Substitutions in a nanobody against methylenetetrahydrofolate reductase

The target is bacterial methylenetetrahydrofolate reductase, possibly a single domain of it: MAAGADFVTTQLFLDNEDYFRFVDRARAAGVTVPILPGIMPVLSLKQARNFCGFCKARIPDALVRELEACGPDEEAQRKVGVSWAVRQAKGLVARGAPGYHVYILNKAESAVELFAALRA

The starting nanobody, numbered sequentially rather than by an antibody scheme: QVQLVESGGGLVQAGGSLRLSCAASGRISSDDGMGWFRQAPGKEREFVAVVLLRYGSTDYAHSVKGRFTISRDNAKNTVYLQMNSLKPEDTAVYYCAVYRYLPRGGVYLYWGQGTQVTVSS

Folding the sequences together gives this model.
Amino acid sequence: MAAGADFVTTQLFLDNEDYFRFVDRARAAGVTVPILPGIMPVLSLKQARNFCGFCKARIPDALVRELEACGPDEEAQRKVGVSWAVRQAKGLVARGAPGYHVYILNKAESAVELFAALRA
Amino acid sequence: QVQLVESGGGLVQAGGSLRLSCAASGRISSDDGMGWFRQAPGKEREFVAVVLLRYGSTDYAHSVKGRFTISRDNAKNTVYLQMNSLKPEDTAVYYCAVYRYLPRGGVYLYWGQGTQVTVSS
């Protein structure tokens, strides 16, 4: 089944609007295969800034505010990261994304919680 | 298992405003989304707006952002679409939808019957 095997996966997006703008540009450039957005549950504001600086992903102001509201509580920040990724994934599907790809760097616990919350 | 009733459509002049309502009955979960699609003559049905019921977060199509606002009344399982600064290109049948997210990452959509919005120039 060759048609179902052809797709591309994006780099990380933390803002769904950035993904949809990327898709618009890709379609205008002639890309016709499914484009799967990459998402990741961040661990903390510090980790998000370090990683997003490396991969050039923008951190939404709303996510920064939620992470800052946790203060130094690392577990609270991790839970925000999971919740944000859940909201992001549901919004992507609602706006017509064909699915999503989850980047898992160093924290299986967050990936497990993410997939559980998405009813996987 | 879900029934959706839209109201509030009609004829309005360009620049005007209109408010659509959608009352949902049946099984609605806090894990669901509710939203709006539209279909203009000769075009495919397109996404307009969504609200995630558990989180309250919203999203909009590019073409309506800043002009349309989706909101909800959880006590009545009702969502609203406030449509301001209407343009003739907003003319379409507007469909309410419930997003039932599936365990393996897909979504099932329950649809209303639609309400006509006509924007005259």

Every structure and outcome here is a computed prediction, not a laboratory measurement.

Problem: With lysine in place of Tyr99 in CDR3, is the nanobody a weaker or stronger partner for the target?

Solution: Much weaker, by prediction. The tyrosine rests against target Ala94 and hydrogen-bonds to its backbone, whereas the variant has no reliable bound position. A charged side chain probably suits this small nonpolar spot poorly. The starting design remains the running best.

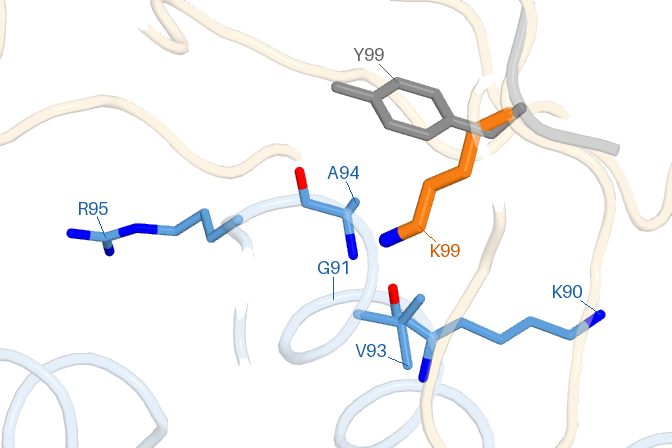
Lysine in place of Tyr99, overlaid on the earlier pose near target Val93 and Ala94, with the old side chain gray, the new one orange and target residues blue. Each close-up shows one of several predicted models, with close polar atoms joined by dashes; the description keeps to bonds found in a majority of the models.

Problem: Does binding survive intact with arginine in place of Ser29, proline in place of Asp31 and arginine in place of Tyr55?

Solution: No, predicted binding weakens sharply. In CDR1, Ser29 has no steady contact, but the Asp31 backbone hydrogen-bonds to target Lys90. In CDR2, Tyr55 lies against target Val86 and Arg87. Proline might distort its loop, or Arg55 might repel target Arg87, but the variant's placement is too uncertain to tell.

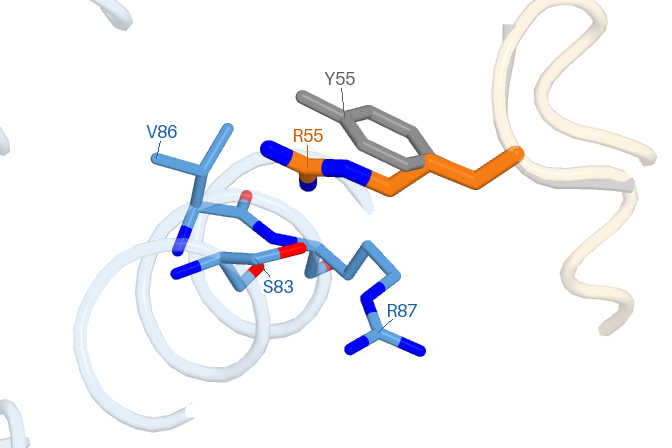
Arginine in place of Tyr55, overlaid near target Val86 and Arg87.

Problem: Is a version with asparagine in place of Asp31, valine in place of Tyr99 and phenylalanine in place of Tyr101 a better binder than the running best?

Solution: No, it is predicted to be far poorer, with no convincing fit. Both CDR3 replacements lack the hydroxyl with which the tyrosines can bond to the target backbone at Ala94 and Lys90. This trial cannot assign the loss to any one substitution.

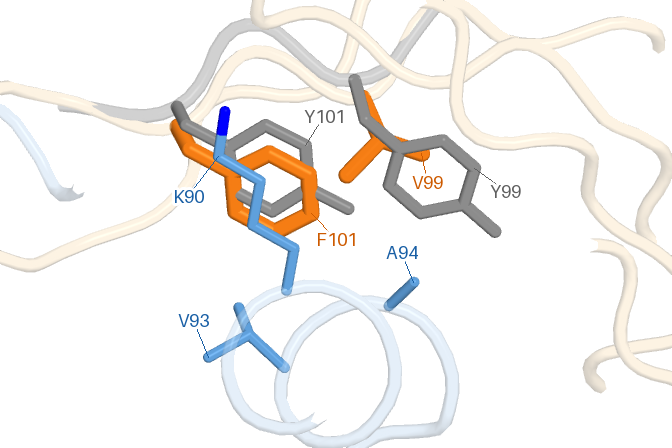
Valine in place of Tyr99 and phenylalanine in place of Tyr101, overlaid near target Lys90, Val93 and Ala94.

Problem: Do serine in place of Val50, aspartate in place of Tyr99 and leucine in place of Arg104 make a weaker or stronger partner?

Solution: Much weaker, as modelled. Val50 in CDR2 and Tyr99 both press on target Ala94, while Arg104 in CDR3 has no steady partner. No dependable complex emerges, perhaps because polar and charged groups would now flank the alanine's methyl.

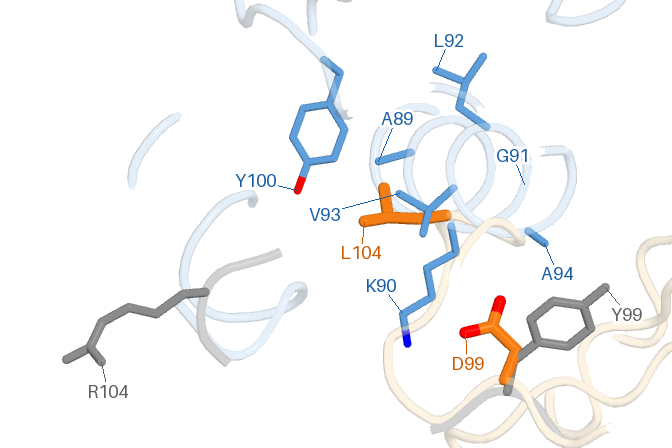
Aspartate in place of Tyr99 and leucine in place of Arg104, overlaid near target Val93, Ala94 and Tyr100.

Problem: Does binding survive tyrosine in place of Leu52, histidine in place of Tyr55 and proline in place of Tyr99?

Solution: No, computed binding falls steeply. Leu52 in CDR2 sits against target Arg87 and Lys90, so all three substitutions alter contact residues. Poorer CDR2 packing or a proline-strained CDR3 could contribute, though no trustworthy arrangement is available to check.

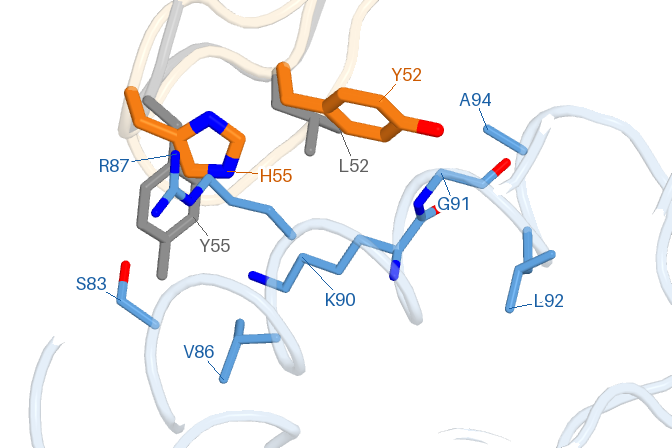
Tyrosine in place of Leu52 and histidine in place of Tyr55, overlaid near target Val86, Arg87 and Lys90.

Problem: Does arginine in place of Tyr99 give a better binder than the running best?

Solution: No, a poorer one is predicted, though the drop is smaller than with lysine. Nothing dependable replaces the tyrosine's contacts with target Ala94, again suggesting that charge is unwelcome here.

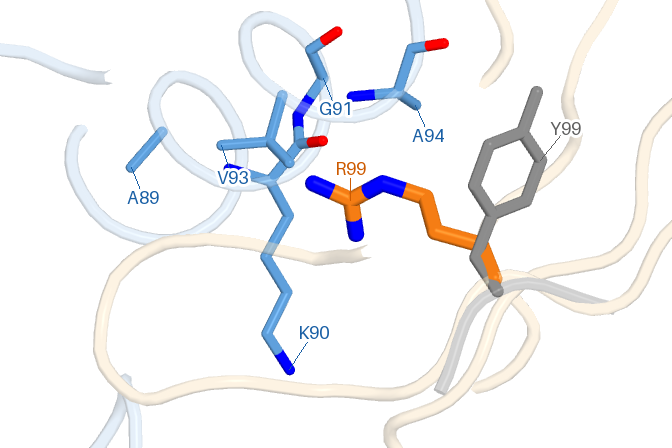
Arginine in place of Tyr99, overlaid near target Lys90 and Ala94.

Problem: Is the variant with glycine in place of Pro103 a weaker or stronger partner?

Solution: Far weaker, the prediction suggests, and its placement is uncertain. This CDR3 proline only grazes target Leu118 and Arg119, so contacts explain little. Glycine may loosen the loop in this particular sequence.

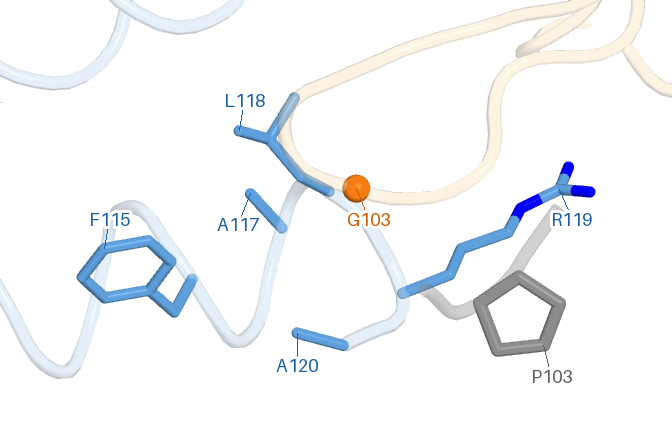
Glycine in place of Pro103, overlaid near target Leu118 and Arg119.

Problem: Does binding stay intact with tyrosine in place of Leu109?

Solution: No, it is expected to weaken. Leu109 in CDR3 makes no lasting target contact and the variant cannot be placed reliably, so the contacts leave this unexplained.

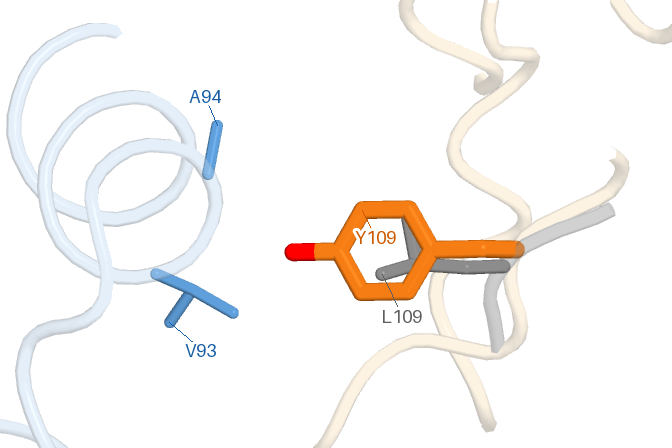
Tyrosine in place of Leu109, near target Val93 and Ala94.

Problem: Is the version with asparagine in place of Asp31 a better binder than the running best?

Solution: No, it is computed to be poorer, with an uncertain fit. Binder Asp31 bonds to target Lys90 through its backbone, which asparagine could also do. Losing a negative charge near that lysine may matter.

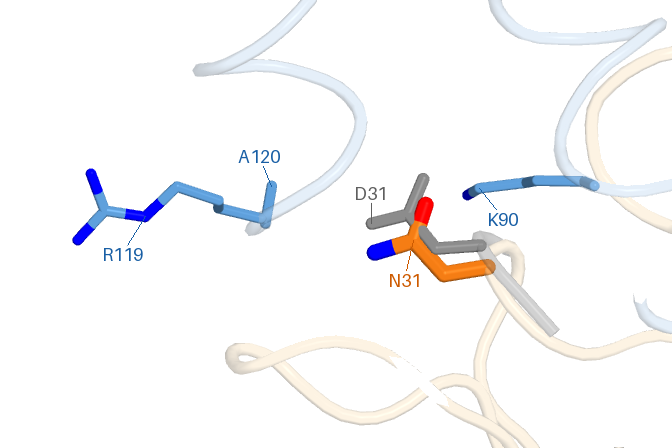
Asparagine in place of Asp31, near target Lys90 and Arg119.

Problem: Do alanine in place of Tyr55, alanine in place of Leu102 and serine in place of Pro103 make a weaker or stronger partner?

Solution: Much weaker in prediction, with no settled position. Alanine removes the ring covering target Val86 and Arg87, while the two original CDR3 residues only brush the target around Leu118. Lost packing and altered loop shape are both plausible causes.

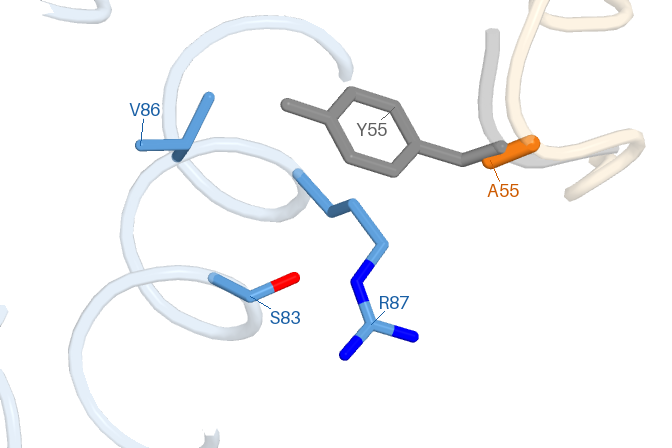
Alanine in place of Tyr55, overlaid near target Val86 and Arg87.

Problem: Does binding survive serine in place of Leu52, isoleucine in place of Asp59 and alanine in place of Gly105?

Solution: No, modelled binding weakens greatly, leaving no reliable complex. Asp59 in CDR2 forms a salt bridge with target Arg95, despite lying near the like-charged target Glu17. Isoleucine cannot make that bridge, and serine offers less packing surface than leucine; either may hurt. Gly105 in CDR3 only skims target Val93. The starting design is still the running best.

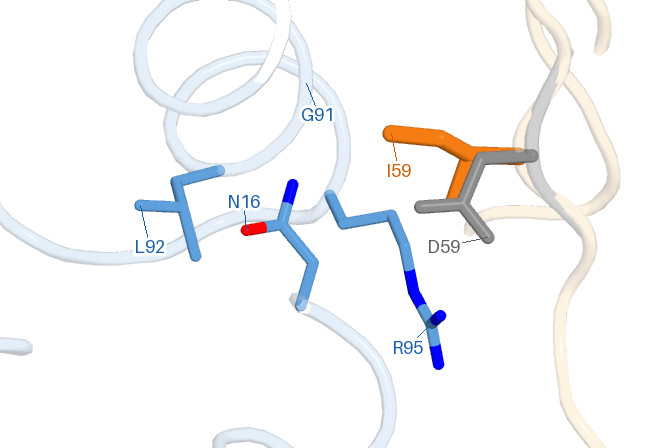
Isoleucine in place of Asp59, overlaid near target Asn16 and Arg95.

Problem: Is a version with aspartate in place of Ser57, valine in place of Tyr99 and tyrosine in place of Leu109 a better binder than the running best?

Solution: Yes, it is predicted to be better, and all three substitutions carry forward. Ser57 in CDR2 hardly reaches target Arg87, whereas aspartate lies against it and forms a salt bridge. Binder Val99 keeps the packing against target Ala94 without the hydrogen bond, and binder Tyr109 lightly touches target Val93 and Ala94. The bridge is an attractive explanation, but it is not tested alone. Tyr109 is unfavorable by itself, so its companions may outweigh or change its effect.

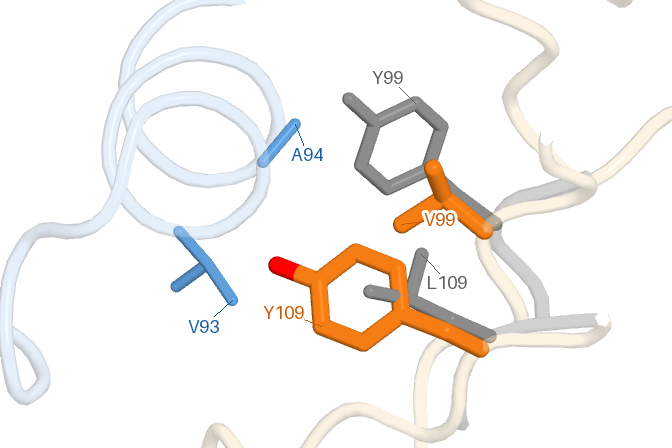
Valine in place of Tyr99 and tyrosine in place of Leu109, near target Val93 and Ala94.

Problem: Does phenylalanine in place of Tyr101 make a weaker or stronger partner?

Solution: Stronger, by prediction, and it joins the running best. The hydrogen bond to the target's Lys90 backbone disappears, as does binder Val107's packing against target Val93. However, the ring now covers target Ala94 as well as Lys90 and Val93, suggesting that nonpolar fit outweighs the bond. Val99 and Phe101 fare badly in the earlier trial with Asn31, so the surrounding sequence matters.

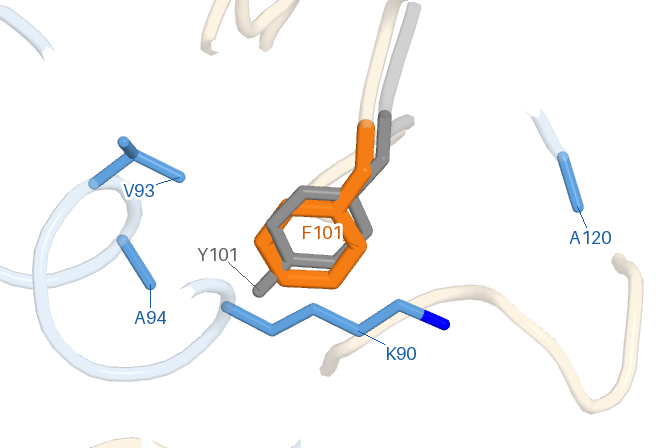
Phenylalanine in place of Tyr101, near target Lys90, Val93 and Ala94.

Problem: Does binding survive serine in place of Asp57, tyrosine in place of Phe101 and tyrosine in place of Arg104?

Solution: No, predicted binding drops sharply, and the running best stands. The salt bridge to target Arg87 goes, along with binder Arg104's faint touch on target Tyr100. Binder Tyr101 regains its bond to target Lys90 but stops covering target Ala94, which also loses a backbone hydrogen bond from binder Tyr109. Binder Asp59 gains a bond to target Asn16, and binder Val107 returns to target Val93, apparently without compensating.

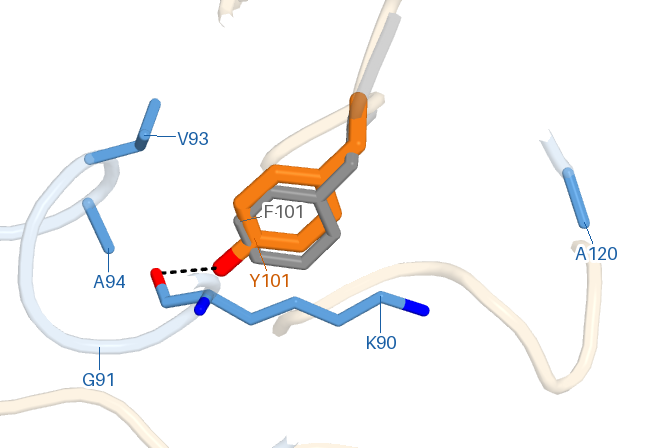
Tyrosine in place of Phe101, near target Lys90, Val93 and Ala94.

Problem: Is a version with alanine in place of Gly33, glycine in place of Pro103 and arginine in place of Tyr108 a better binder than the running best?

Solution: Yes, it is modelled as better, and all three are kept. Neither position 33 in CDR1 nor 108 in CDR3 holds a steady contact before or after, and position 103 still only grazes target Leu118 and Arg119. Binder Val107 regains target Val93, while binder Val50 leaves target Ala94. These contacts do not clearly explain the gain. Since Gly103 alone harms the starting design, an effect on loop shape that depends on other residues is possible.

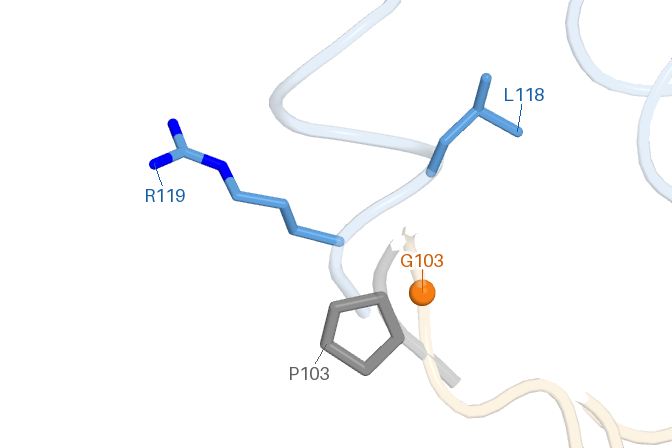
Glycine in place of Pro103, near target Leu118 and Arg119.

The best design overall, predicted to bind far better than the start and with a confidently modelled interface, is: QVQLVESGGGLVQAGGSLRLSCAASGRISSDDAMGWFRQAPGKEREFVAVVLLRYGDTDYAHSVKGRFTISRDNAKNTVYLQMNSLKPEDTAVYYCAVVRFLGRGGVRYYWGQGTQVTVSS

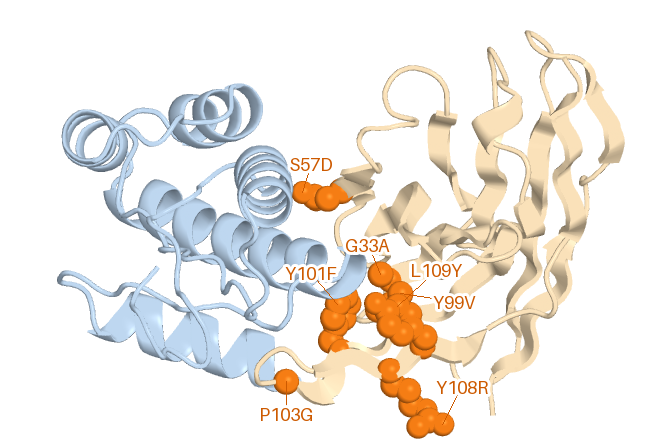
The final complex, with the target pale blue, the binder pale orange and side chains that differ from the start as orange spheres.

The predictions favor acidic side chains facing the target's arginines: binder Asp57 at Arg87 and binder Asp59 at Arg95. They also favor nonpolar cover for target Val93 and Ala94 from binder Val99, Phe101 and Val107, and for target Val86, Arg87 and Lys90 from binder Leu52 and Tyr55. Of the retained substitutions, only Phe101 shows a benefit as a single change.

In the framework, binder Phe47 and the Tyr60 backbone hold target Arg95, while binder His62 meets target Glu17 and Arg21. Hydrogen bonds also join binder Tyr109 to the target's Ala94 backbone, and the binder's Gly105 backbone to target Tyr100.

The predictions disfavor charge at binder position 99, asparagine at 31, and combinations that strip away CDR2's packing or salt bridges. Binder Gly103 and Tyr109 are best copied together with their companions, since each alone weakens the starting design's predicted binding.